Designing a minibinder against a sugar-transport EIIA component

Our target is the EIIA 2 component of a phosphoenolpyruvate-dependent sugar PTS family porter from Coriobacteriales, or possibly one domain of it.

Target sequence: MNAMAEVLKRENVQIVDACQDWKDAVHVAVQPLVDQGYVTAGYIDGIISNAEEYGPYFVIAPELALLHARPEQGVIRRQLAVSVVRAGIVFKEGAQPVHLLVTLAATDPDGHIEAMRTLATMFSDPASIRAIIDAKTPDEIYELFTRDI

We start from this 67-residue minibinder: MTREERIEKYREYLEELLEKAEKVDPKAVKKGRNLEKKAKSKPGVDEWFILDIVISGILAALLAASQ

The site combines a helical stretch of the target, running from P109 past M116 to P126, with nearby Y54 and the loop residues Y57, I60, H68 and R70. The binder meets it mainly through its first and third helices. Every structure and outcome here is a computed prediction, unverified by experiment.

1. We begin with E16Q/D46Y. The binder's E16 forms a salt bridge with target R117, while D46 only grazes target Y54. This mutant looks like a far worse binder than the start in the model. Q16 hardly reaches R117 and Y46 finds no steady partner, so the lost charge pair may contribute.

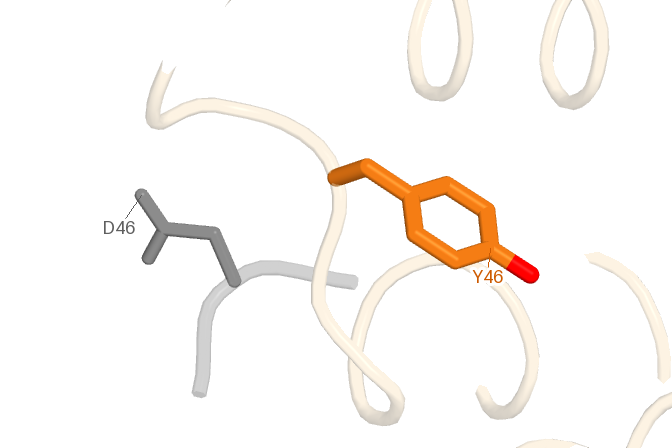
D46Y, with the old binder laid onto the new pose and no target residue near enough to draw; close-ups show old side chains gray, new ones orange and target residues blue. The close-ups each come from a single predicted structure, whose polar contacts are dashed; the text follows the consensus of the predictions, so the two can differ.

2. Next is Y10I/Y13K. Binder Y10 rests on target P109, H112 and I113 and hydrogen-bonds to H112; Y13 covers target I113, M116 and R117. The predicted outcome is a large loss. No reliable pose emerges, plausibly because both broad rings are gone and a lysine would face the target's arginine.

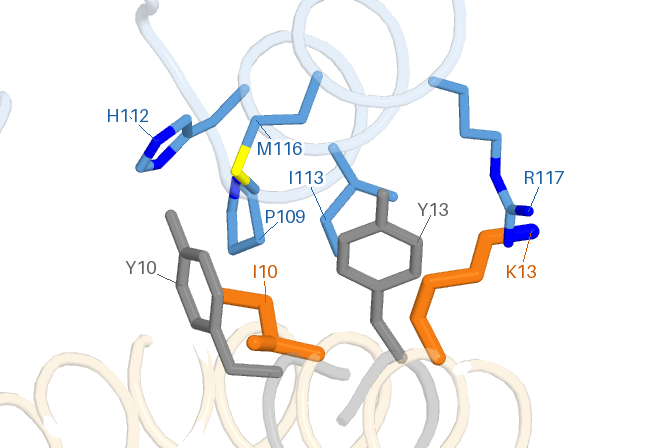
Y10I/Y13K laid onto the earlier pose, with target P109, H112, I113, M116 and R117.

3. In K9S/E16T, binder K9 starts out against target P109 and salt-bridged to D110, while E16 pairs with target R117. The mutant is predicted to bind far less favorably. S9 just brushes target I113 and T16 has no lasting contact. Short, neutral side chains apparently cannot stand in for these charge pairs.

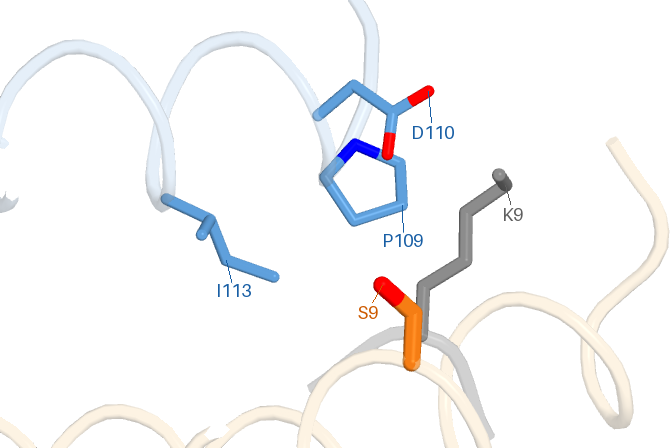
K9S beside target P109, D110 and I113.

4. I53N/L59Y changes the third helix, where I53 lies against target Y54 and L59 against target I60. When it is modeled, the complex is strongly destabilized. The pose becomes uncertain, perhaps because both replacements bring polar groups to greasy contacts.

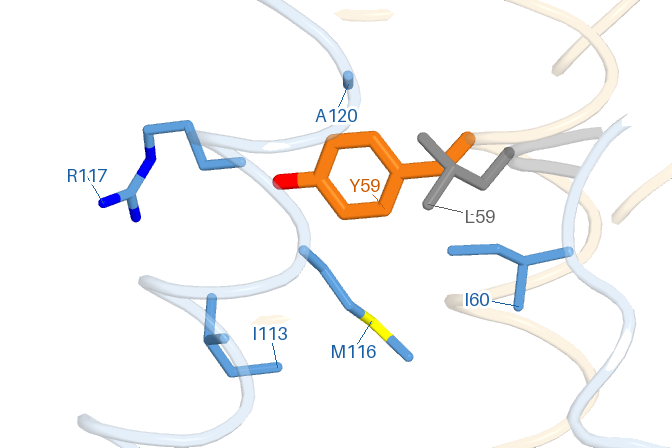
L59Y among target I60, I113, M116, R117 and A120.

5. K9V/L59E replaces the lysine paired with target D110 and the leucine on target I60. Introduce it and you get a steep decline in predicted binding. V9 retains only target P109, and E59 skims target I60, M116 and A120, a nonpolar patch that probably suits a charge poorly.

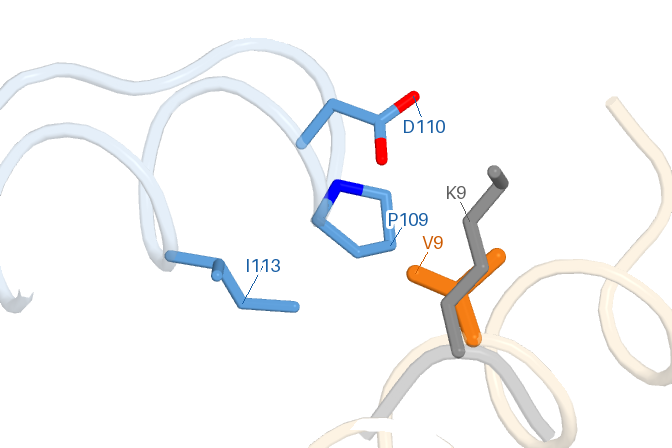
K9V beside target P109, D110 and I113.

6. For I53Y/Q67F, recall that binder I53 touches target Y54; the terminal Q67 touches target P126. The model makes this a worse binder than the best design so far, still our starting one. F67 spreads over target P62, P126 and I129, but Y53 only brushes target Y54 and Y57. Poorer packing there may outweigh the added contact.

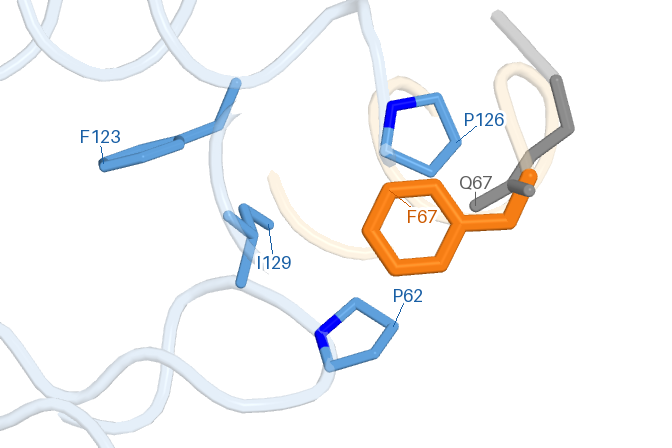
Q67F with target P62, F123, P126 and I129.

7. K9A/D52T alters the partner of target D110 and the aspartate that hydrogen-bonds to target H68. The computed outcome is a loss. A9 keeps target P109, and T52 lies against target Y57 instead of H68. Both polar links disappear, which likely explains the decline.

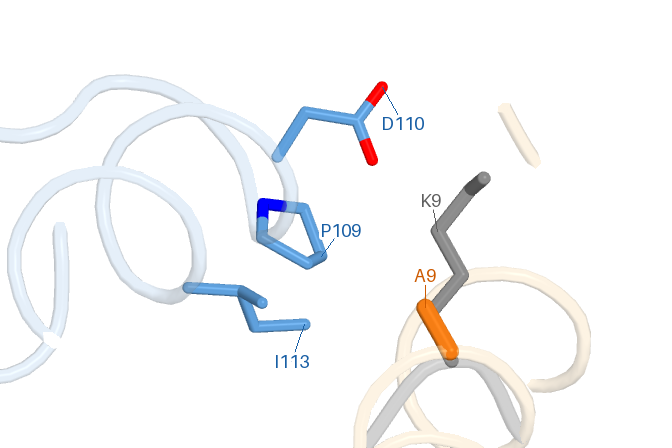
K9A beside target P109, D110 and I113.

8. Y13I/L59Y replaces the ring over target I113, M116 and R117 and the leucine on target I60. From the simulations, it is expected to bind much less favorably. No dependable pose is found. Isoleucine may cover too little surface, or the new tyrosine's hydroxyl may be unwelcome.

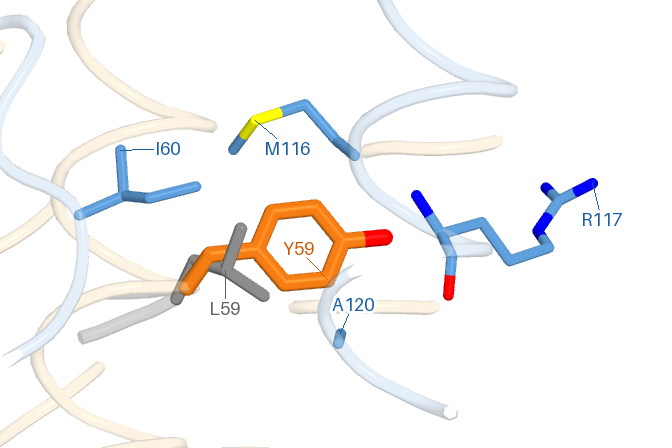
L59Y with target I60, M116, R117 and A120.

9. Now consider S56N/L59F. Binder S56 hydrogen-bonds to the backbone of target Y57, and L59 touches target I60. When it is modeled, the complex is stabilized, and this becomes the best design so far. N56 keeps the hydrogen bond and adds contact with I60, while F59 reaches target I60, M116, L119 and A120. Fuller packing probably helps, though we cannot apportion the credit.

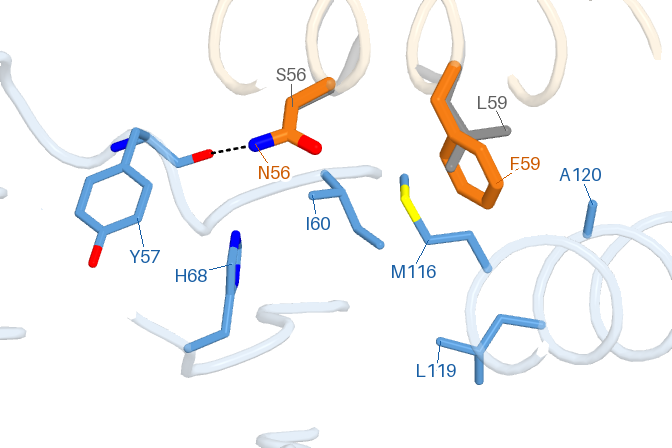
S56N/L59F with target Y57, I60, H68, M116, L119 and A120.

10. On that background, F59L/A60N swaps the phenylalanine on that nonpolar patch and an alanine grazing target I60. Introduce it and you get no real shift in predicted binding, so we keep neither replacement. L59 holds only target I60 and M116, while binder N60 hydrogen-bonds to the backbone at target V59 and I60. Gains and losses may cancel.

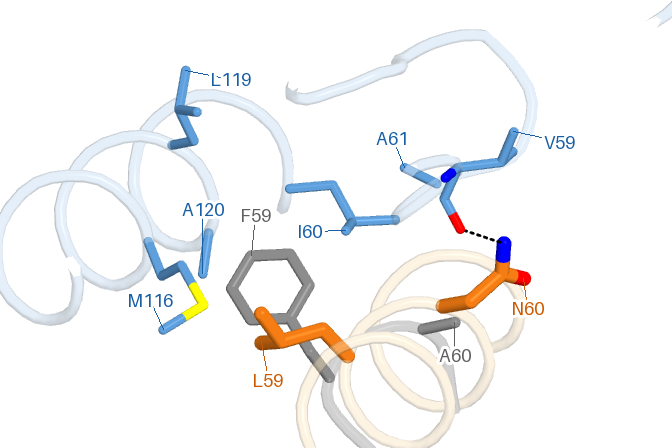
F59L/A60N with target V59, I60, A61, M116, L119 and A120.

11. In I7V/A60N, binder I7 has no steady target contact, and A60 grazes target I60. The mutant looks like a far weaker binder in the model. N60 now leans on I60 without those hydrogen bonds, and binder M1 leaves target P109. The contacts do not explain so large a drop.

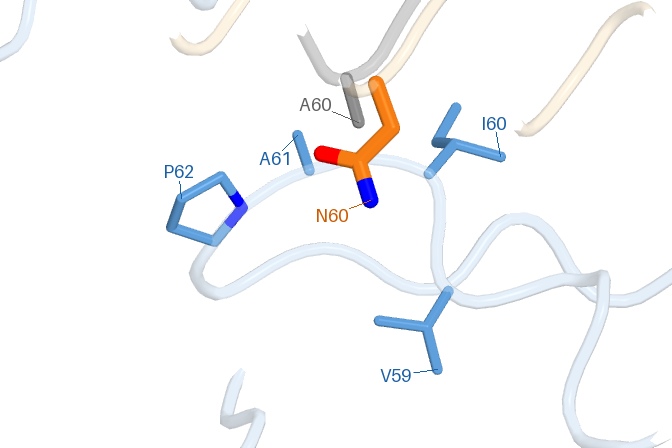
A60N beside target V59, I60, A61 and P62.

12. D46S/A60N pairs the same alanine replacement with one at binder D46, which in the best design so far forms a salt bridge with target R70. The predicted outcome is a large loss. With no trustworthy pose, we cannot tell which replacement is responsible.

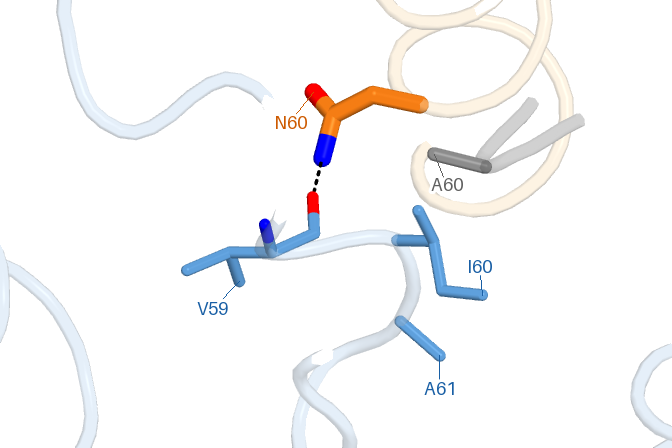
A60N beside target V59, I60 and A61.

13. W48E/F59L replaces a tryptophan lying on target H68, A69 and R70, along with the phenylalanine on the patch around target M116. The mutant is predicted to bind more favorably and becomes the best design so far. E48 sits near the like-charged target E72, L59 touches only M116, and N56 loses its hydrogen bond. However, binder F49, I53 and A60 gain contact with target R70, Y57 and I60, respectively. Shedding bulk may let the helix settle, though the local contacts alone do not explain the gain.

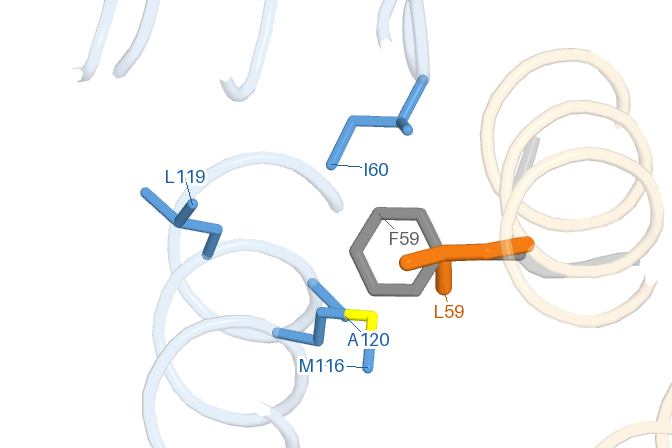
F59L with target I60, M116, L119 and A120.

14. From this design we try D46S/S66A. Binder D46 pairs with target R70, and S66 lightly touches target F123 and S124. When it is modeled, the complex is essentially unaffected, and we keep neither replacement. S46 loses its partner and A66 rests on S124, so this salt bridge seems dispensable here, or its loss is offset.

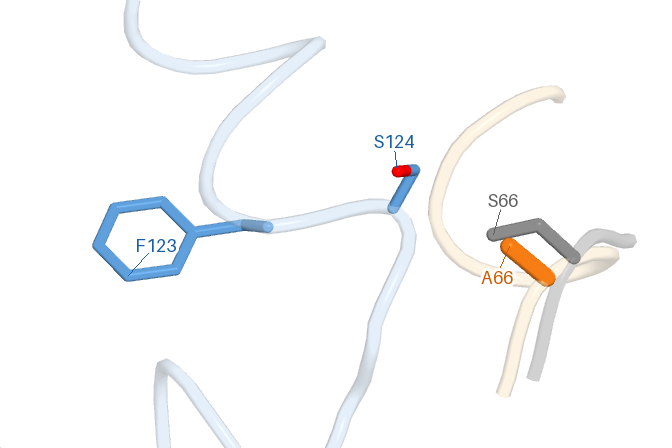
S66A beside target F123 and S124.

15. In I53A/I55L, binder I53 starts against target Y54 and Y57, and I55 against target M116. Introduce it and you get a sharp decline in predicted binding. A53 makes no steady contact and L55 scarcely meets M116, suggesting that side-chain size and shape matter here.

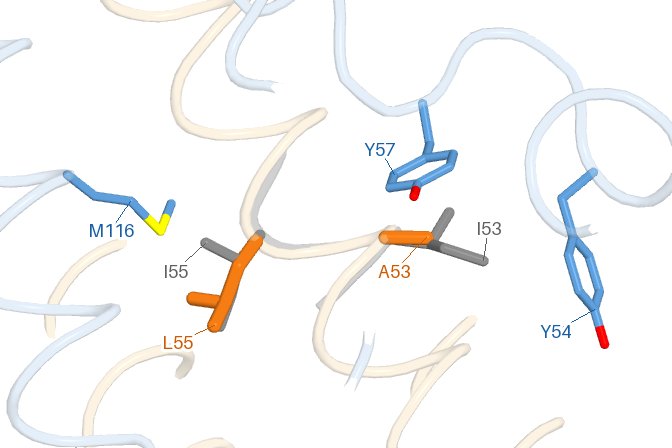
I53A/I55L with target Y54, Y57 and M116.

16. E48Q/F49R changes the glutamate near target E72 and the ring nestled among target N50, Y54, Y57 and R70. The model makes this a far worse binder. It yields no convincing pose, perhaps because the new arginine gives up aromatic packing and brings positive charge beside R70.

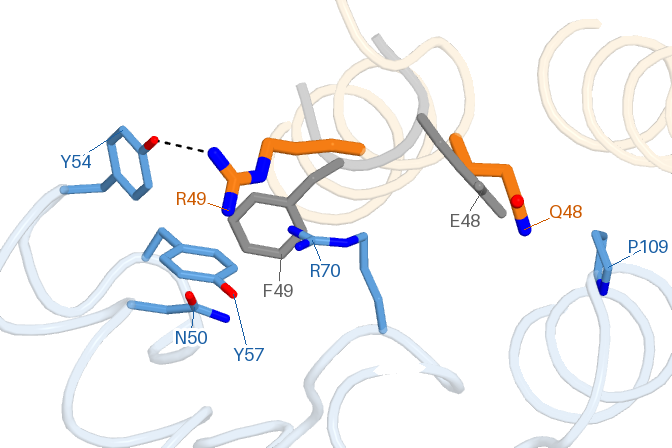
E48Q/F49R with target N50, Y54, Y57, R70 and P109.

17. Y13I/D52N replaces the tyrosine across target I113, M116 and R117 and the aspartate bonded to target H68. The computed outcome is a large loss. I13 retains only I113, N52 switches to target H112, and binder R3 approaches the like-charged target R70. The binder seems to slip from its seat.

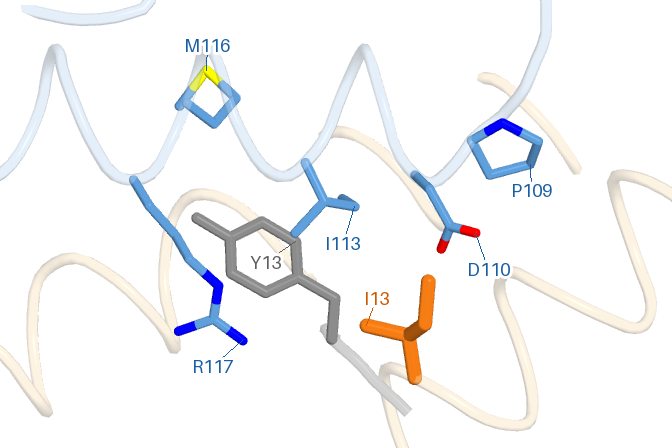
Y13I with target P109, D110, I113, M116 and R117.

18. In L63M/S66P, binder L63 lies on target A61 and A120, and S66 grazes target F123 and S124. From the simulations, the mutant is expected to bind about as favorably as the best design so far, which we retain. M63 adds F123, but P66 has no steady contact and binder Q67 leaves target P126, possibly an even trade.

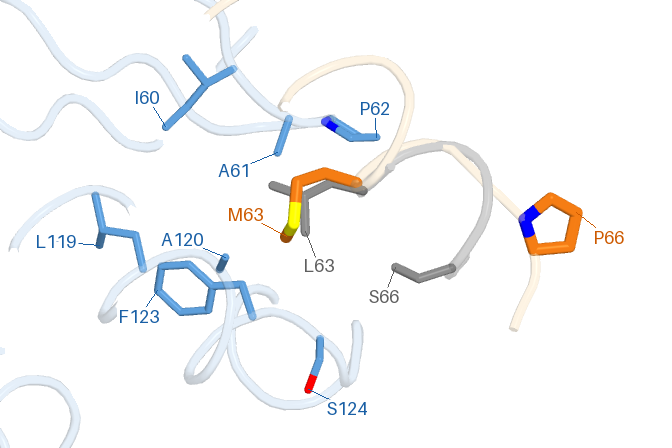
L63M/S66P with target I60, A61, P62, L119, A120, F123 and S124.

The best design overall is mutant 13, which carries W48E/S56N, with position 59 back at its original leucine. It is predicted to bind far better than the start, with a confidently modeled interface.

Final sequence: MTREERIEKYREYLEELLEKAEKVDPKAVKKGRNLEKKAKSKPGVDEEFILDIVINGILAALLAASQ

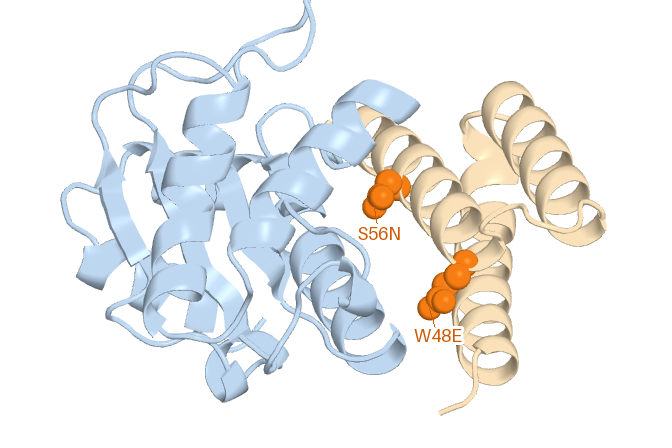
The final complex, with the target pale blue, the binder pale orange and side chains that differ from the start as orange spheres.

So what does this target want? Because the replacements came in pairs, we can only infer each position's role. On the binder's first helix, the predictions favor tyrosines at 10 and 13 over the target's P109 to R117 stretch, flanked by K9 and E16 to complement target D110 and R117.

On the third helix, they favor aromatic F49 and branched I53 against the target's tyrosines, D52 at target H68, I55 on target M116 and N56 beside target I60. Binder position 59 suits leucine or phenylalanine, and glutamate at 48 belongs to the best combination despite the nearby negative charge. Positions 63 and 66 appear more forgiving.

The predictions argue against stripping the first helix of its rings or charge pairs, placing arginine at binder position 49, shrinking or enlarging I53, and putting a charge or hydroxyl at 59.